Q: What makes this surface hard for a nanobody to grip? The target is an HTH tetR-type domain-containing protein from Secundilactobacillus.
A: It mixes demands. Helices rich in acidic side chains offer charge and hydrogen bonds, but small greasy patches and a few basic residues lie among them. A binder must satisfy the charges without wasting the patches. Structures and outcomes here all come from computation; nothing has been measured in a laboratory.

Q: Here are the two chains, each numbered sequentially from its first residue rather than by an antibody scheme.
Target: MTKRKPTKIPIDARLRTAYLKLLASQRFDQIKVKTLIAEAGVSHGSFYLYYDSVLDVLEDIEDQFLESLAVTKYAPQTVYDASHPTDELLNKLTSITAQMPTFKRLLGPNGDPYFERKMNQFFDEKLTEYFKNAPQQPPLEQQLIQQAVDGARWSLLKWWSQHDDELSTAQLAQFLNQYMKMIVTLTTK
Starting nanobody: QVQLQESGGGLVQAGGSLRLSCAASGSILKVLVMGWYRQAPGKQRELVAHSSRYGLTNYADSVKGRFTISRDNAKNTVYLQMNSLKPEDTAVYYCNAFAVVGRGTYENYWGQGTQVTVSS
Which features matter at the outset?
A: On the target, Asp60, Asp63 and Glu67 form an acidic stretch, Ala70, Val71 and Phe122 are greasy, and Arg117 and Lys118 are basic. The nanobody meets them with its three binding loops, CDR1 to CDR3. The start is the first incumbent.

Q: Begin in CDR3 with Val100→Tyr, which swaps a small greasy side chain for a large aromatic one. What happens?
A: This design is predicted to bind far more weakly, so the start remains the incumbent. Val100 only grazes the target's Asp63. With Tyr100 the model finds no dependable pose, so there are no new contacts to interpret; the added bulk may be hard to fit.

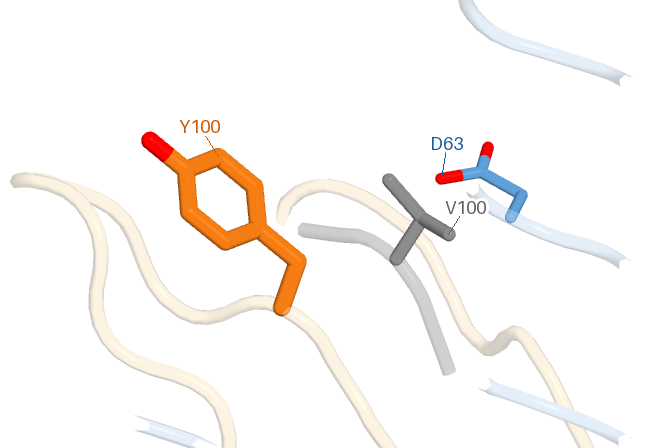
Val100→Tyr beside the target's Asp63, with the old side chain gray, the new one orange and target residues blue. Throughout, dashed lines are the polar contacts of just the one model drawn; the description keeps to bonds found in a majority of the models.

Q: Next, three mutations together: Leu32→Phe in CDR1, Thr57→Asp in CDR2 and Tyr106→Arg in CDR3.
A: Predicted binding is far weaker, and the incumbent stays. Leu32 had packed against the target's Asp63 and Glu67, Thr57 had lightly met Val71, and Tyr106 had hydrogen-bonded to Asp63 while packing on Leu66 and Lys118. The variant has no reliable pose, so the blame cannot be divided. One plausible cost is placing Arg106 near the basic Lys118.

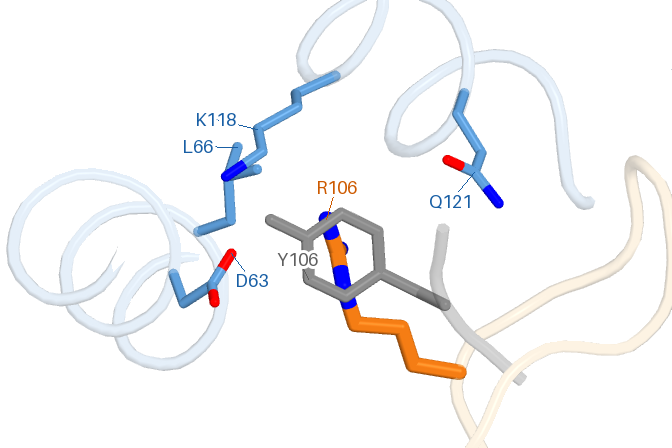
Tyr106→Arg, with the target's Asp63, Leu66, Lys118 and Gln121.

Q: What if Val100→Tyr is paired with Lys30→Asn, which removes a positive charge from CDR1?
A: The pair is a far poorer predicted binder, and the start is kept. Lys30 had formed salt bridges with the target's Asp60 and Asp63, which neutral Asn cannot do. That loss probably hurts, but Tyr100 did badly without it, so this design does not show what Asn30 does alone. Again, no pose is trustworthy.

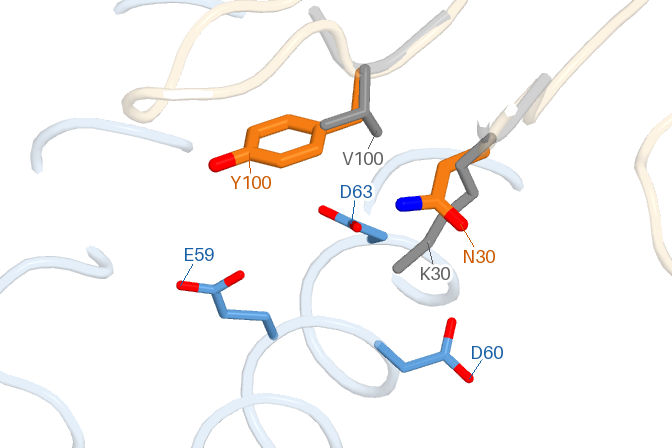
Val100→Tyr and Lys30→Asn, laid onto the earlier design's pose near the target's Glu59, Asp60 and Asp63.

Q: And Leu32→Asn plus Gly104→Phe, one in CDR1 and one in CDR3?
A: The design is predicted to bind far more weakly; the incumbent is unchanged. Leu32 had rested on the target's Asp63 and Glu67, and Gly104 had come close to Lys118 and Gln121. Asn32 is more polar and Phe104 much larger, and either change could disturb the fit. Without a dependable pose, the two cannot be separated.

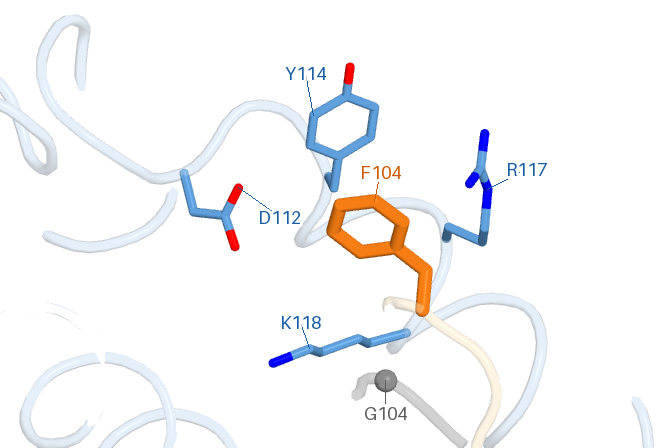
Gly104→Phe, with the target's Asp112, Tyr114, Arg117 and Lys118.

Q: Leu56→Gly strips a CDR2 position of its side chain. How does it fare?
A: It is a better predicted binder and becomes the incumbent. Leu56 had packed on the target's Val71, whereas Gly56 makes no steady contact. The whole pose shifts: Tyr37 now hydrogen-bonds to the backbone of Thr72, Gln44 packs on Tyr74, and Arg45 pairs backbone to backbone with Ala75. Arg53 gives up its salt bridges to Asp60 and Glu67. A smaller residue may permit this closer framework approach, which would outweigh the lost contacts.

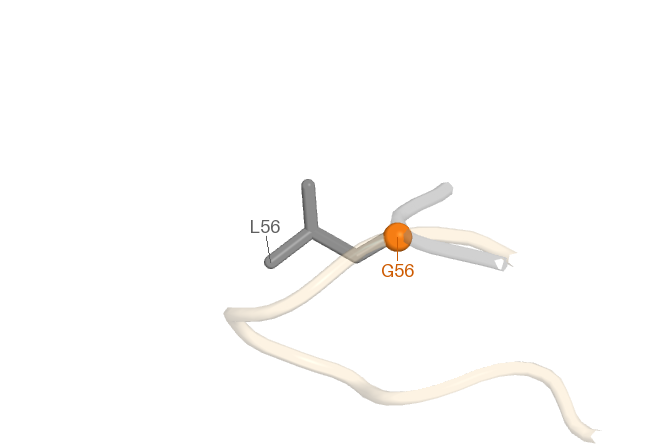
Leu56→Gly, with the old binder laid onto the new pose and no target residue close enough to be drawn.

Q: With Gly56 in place, consider Thr105→Tyr in CDR3.
A: Predicted binding is far weaker, so the Gly56 design stays. Thr105 had only skimmed the target's Arg117 and Gln121; Tyr105 packs on Arg117. Meanwhile Lys30 loses its salt bridge to Asp60, and the framework contacts with Tyr74 and Ala75 disappear. The larger ring seems to gain a local contact at the expense of the wider fit.

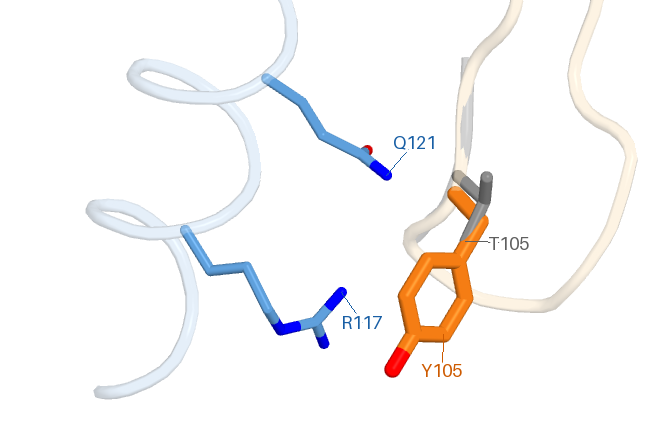
Thr105→Tyr, with the target's Arg117 and Gln121.

Q: Now Leu32→Gln, Thr105→Ser and Asn108→His, the last two in CDR3.
A: This triple mutant is a far poorer predicted binder and is set aside. Leu32 had packed on the target's Asp63 and Glu67, and Asn108 had hydrogen-bonded to Glu125. No variant pose is reliable enough to say which of the three changes matters, though Gln32 does trade a greasy side chain for a polar one.

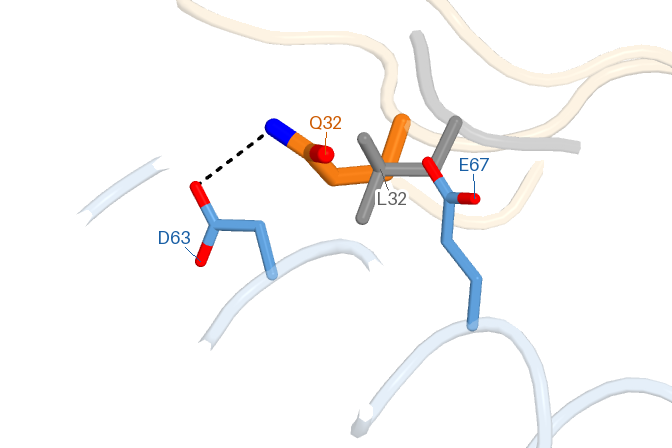
Leu32→Gln, with the target's Asp63 and Glu67.

Q: What does Tyr54→Leu do in CDR2, where an aromatic ring with a hydroxyl becomes a plain greasy chain?
A: It is predicted to bind far more weakly, leaving the incumbent in place. Tyr54 had hydrogen-bonded to the target's Asp60, packed across Asp60, Asp63, Gln64 and Glu67, and made a backbone hydrogen bond to Glu67. Leu54 keeps only packing on Gln64. Arg53 regains its salt bridges to Asp60 and Glu67, but that is evidently not enough. Leu cannot replace the hydroxyl's hydrogen bond, a likely part of the loss.

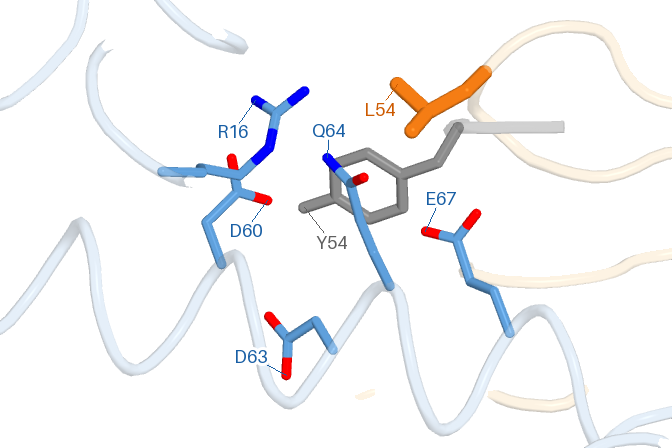
Tyr54→Leu, with the target's Arg16, Asp60, Asp63, Gln64 and Glu67.

Q: Try CDR3 again: Tyr106→Val plus Asn108→Gln.
A: Predicted binding is weaker, and the incumbent holds. Tyr106 had hydrogen-bonded to the target's Asp63 and packed on Asp63, Leu66 and Lys118; Val106 touches only Lys118, although its backbone still bonds to Gln121. Gln108 loses Asn108's hydrogen bond to Glu125. Val is smaller and has no hydroxyl, which may explain some of the drop, but the two mutations are not tested apart.

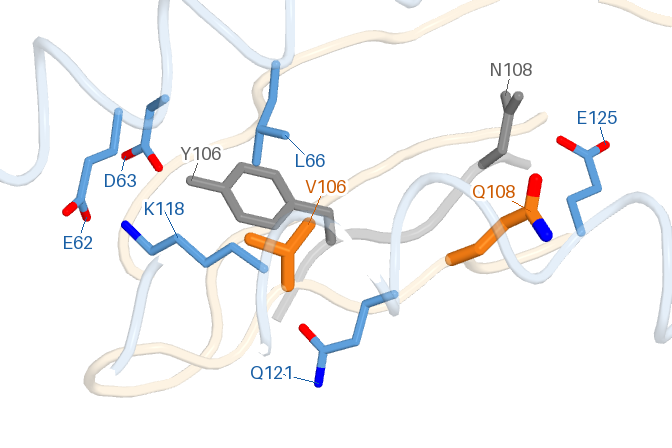
Tyr106→Val and Asn108→Gln, with the target's Glu62, Asp63, Leu66, Lys118, Gln121 and Glu125.

Q: Ser52→Glu plus Tyr54→Arg puts opposite charges into CDR2. Is that useful?
A: Predicted binding is essentially unchanged, so the incumbent is retained. Arg54 gains salt bridges to the target's Asp12 and Asp60 but sits near the like-charged Arg16, and it loses Tyr54's packing. Glu52 still packs on Glu67, another acid. Attraction and repulsion may roughly cancel.

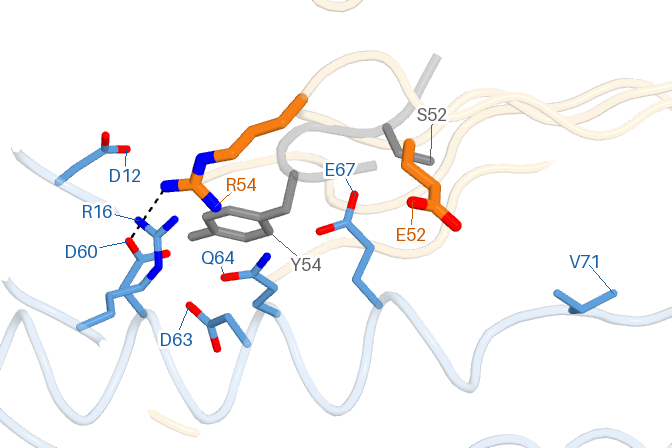
Tyr54→Arg and Ser52→Glu, with the target's Asp12, Arg16, Asp60, Asp63, Gln64, Glu67 and Val71.

Q: Tyr106→Phe removes just one hydroxyl. Does that matter?
A: The design is a far poorer predicted binder, and the incumbent stays. Phe106 still packs on the target's Leu66 and Lys118, adds Gln121 and keeps the backbone hydrogen bond there, but the bond to Asp63 is gone. The framework contacts with Thr72, Tyr74 and Ala75 go too. The ring alone seems insufficient; the hydroxyl appears to matter.

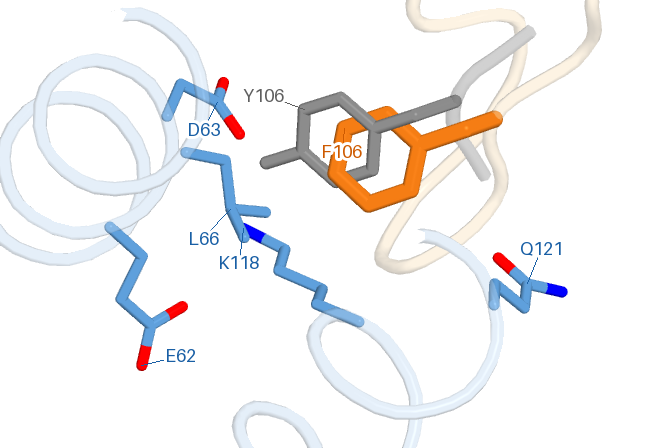
Tyr106→Phe, with the target's Glu62, Asp63, Leu66, Lys118 and Gln121.

Q: Then what about Tyr106→Lys, which has a charge that might suit Asp63?
A: It is predicted to bind far more weakly and is not carried forward. The model gives no dependable pose, so no salt bridge to the target's Asp63 can be claimed. Lys106 lacks the aromatic ring and would bring positive charge near Lys118, a likely drawback.

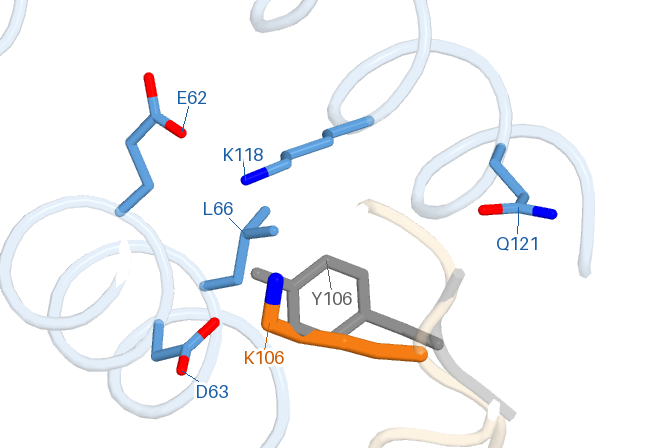
Tyr106→Lys, laid onto the earlier design's pose near the target's Glu62, Asp63, Leu66, Lys118 and Gln121.

Q: Three more in CDR3: Phe98→Met, Gly104→Asp and Thr105→Leu.
A: Together they make a far poorer predicted binder, so nothing changes. Phe98 had packed on the target's Leu66, Glu67, Ala70 and Phe122, while Gly104 had made a backbone hydrogen bond to Arg117. Losing the aromatic ring could be costly, but with no reliable pose the three effects stay tangled.

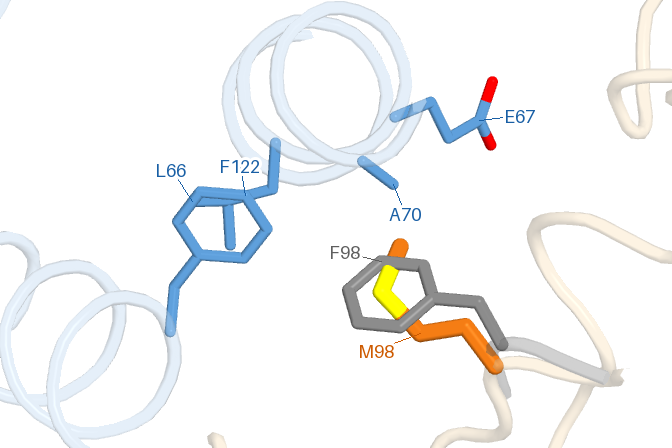
Phe98→Met, with the target's Leu66, Glu67, Ala70 and Phe122.

Q: Arg53→Lys in CDR2 comes with Asn108→Trp in CDR3. One is a mild swap, the other a large one.
A: The pair is predicted to bind more tightly and becomes the new incumbent. Lys53 keeps the backbone hydrogen bond to the target's Glu67. Trp108 replaces Asn108's bond to Glu125 with packing on Ala70, Phe122 and Glu125, plus a hydrogen bond to Phe122's backbone. Trp110 now hydrogen-bonds to Glu125, while Lys30 loses its salt bridge to Asp60. A broad aromatic side chain suits a greasy patch, so Trp108 is the likelier contributor, though neither mutation is isolated.

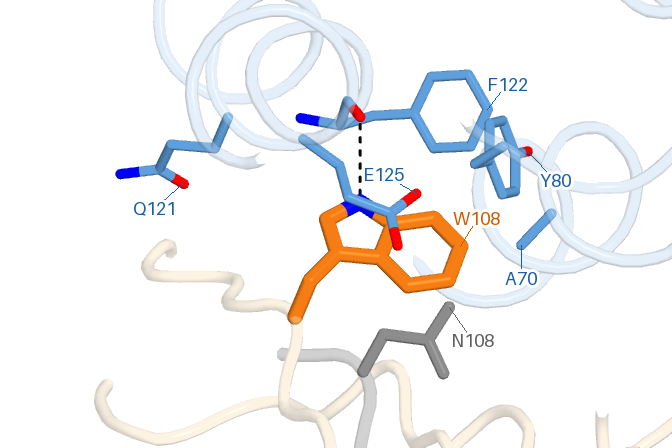
Asn108→Trp, with the target's Ala70, Tyr80, Gln121, Phe122 and Glu125.

Q: On that background, can Gly104→Glu exploit the basic Arg117?
A: Its predicted binding is weaker, and the Lys53/Trp108 design remains the incumbent. Glu104 packs on the target's Tyr114 and Arg117 and keeps the backbone hydrogen bond to Arg117, yet no salt bridge appears. Phe98 loses its packing on Ala70, but the contacts do not clearly explain the result.

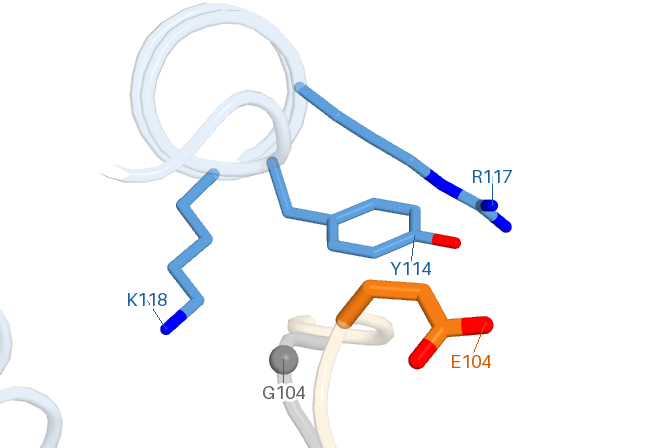
Gly104→Glu, with the target's Tyr114, Arg117 and Lys118.

Q: Val33→Thr in CDR1 plus Tyr54→Phe in CDR2?
A: This design is a far poorer predicted binder, and the incumbent stands. Phe54 still packs on the target's Gln64 and Glu67 and keeps its backbone bond to Glu67, but loses the hydrogen bond to Asp60. Thr33 moves from Val71 to Glu67 and Ala70. Elsewhere, Ser52's hydrogen bond to Glu67 and Phe98's packing on Ala70 vanish. The missing hydroxyl at 54 may contribute, but Thr33 could too.

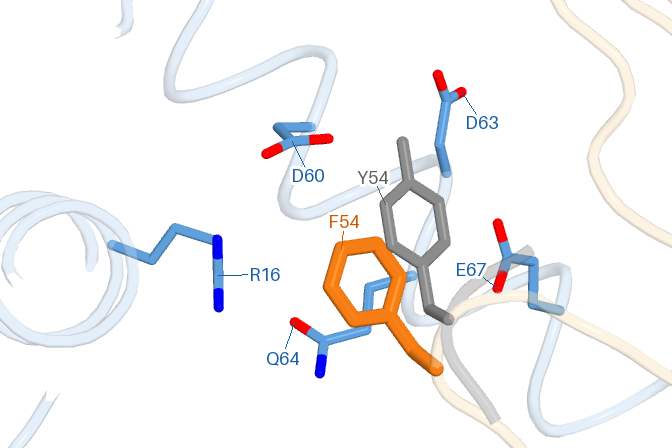
Tyr54→Phe, with the target's Arg16, Asp60, Asp63, Gln64 and Glu67.

Q: Finally for CDR2, take Ser52→Ala, Tyr54→Leu and Asn58→Met together.
A: The trio is predicted to bind more tightly and replaces the incumbent. Ala52 loses a hydrogen bond to the target's Glu67 but still packs there. Leu54 loses the bond to Asp60, yet keeps Gln64, Glu67 and the backbone bond. Met58 goes from grazing Val71 to packing on Ala70, Val71, Thr72 and Asn91. The pose shifts, and Tyr37 hydrogen-bonds to Glu125. Met's greasy reach is a plausible gain, but the credit belongs to the set.

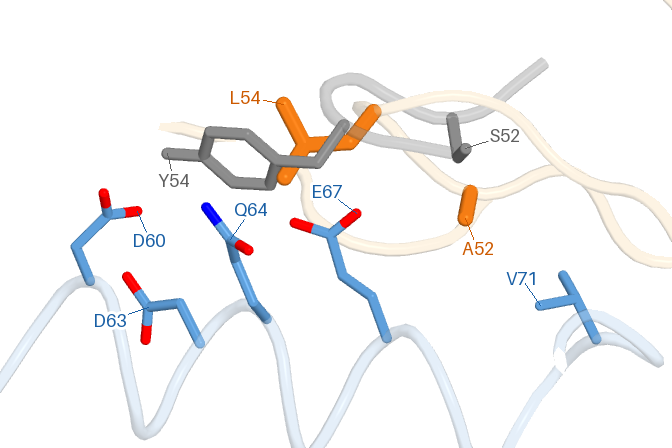
Tyr54→Leu and Ser52→Ala, with the target's Asp60, Asp63, Gln64, Glu67 and Val71.

Q: Which design ends up best, and what does it carry?
A: The last one, with Ala52, Lys53, Leu54, Gly56, Met58 and Trp108. It is a far better predicted binder than the start, and its modelled interface is confident.
Final nanobody: QVQLQESGGGLVQAGGSLRLSCAASGSILKVLVMGWYRQAPGKQRELVAHSAKLGGTMYADSVKGRFTISRDNAKNTVYLQMNSLKPEDTAVYYCNAFAVVGRGTYEWYWGQGTQVTVSS

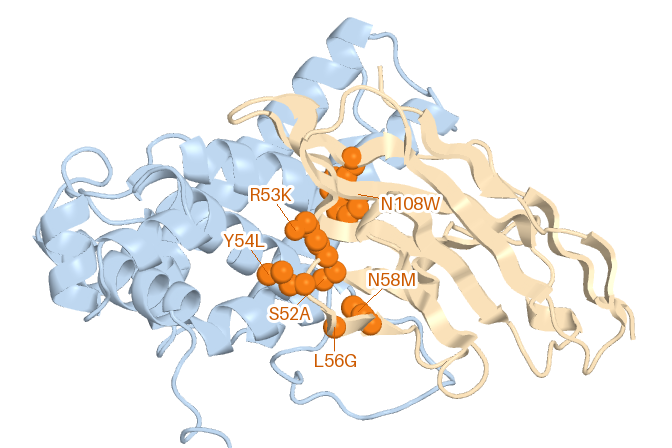
The whole final complex, with the target pale blue, the binder pale orange and side chains that differ from the start shown as orange spheres.

Q: So what does this target want from a binder?
A: The predictions favor Tyr at 106, where ring and hydroxyl work together: Phe and Lys each fail alone, and Val and Arg fail in company. In the final model it meets the target's Asp63, Leu66 and Lys118. They also favor large greasy side chains over the patches, with Trp108 on Phe122 and Met58 around Ala70 and Val71, though both arrived with other mutations. Keeping Phe98 and Leu32 looks prudent, but their replacements were never tested alone.

Gly at 56 is favored on its own evidence. Position 54 depends on context: Leu does badly alone, yet belongs to the successful trio on a later background. Positive charge at 30 suits the acidic stretch, where the final Lys30 reaches Glu59 and Asp63, but the case for it is indirect.

What to avoid is bulk at 100 and 105, where Tyr alone does badly, and side chains at 104, where Glu alone is weaker and Phe and Asp fail in combinations. A new contact or an opposite charge is no guarantee of stronger predicted binding; the whole pose has to accommodate it.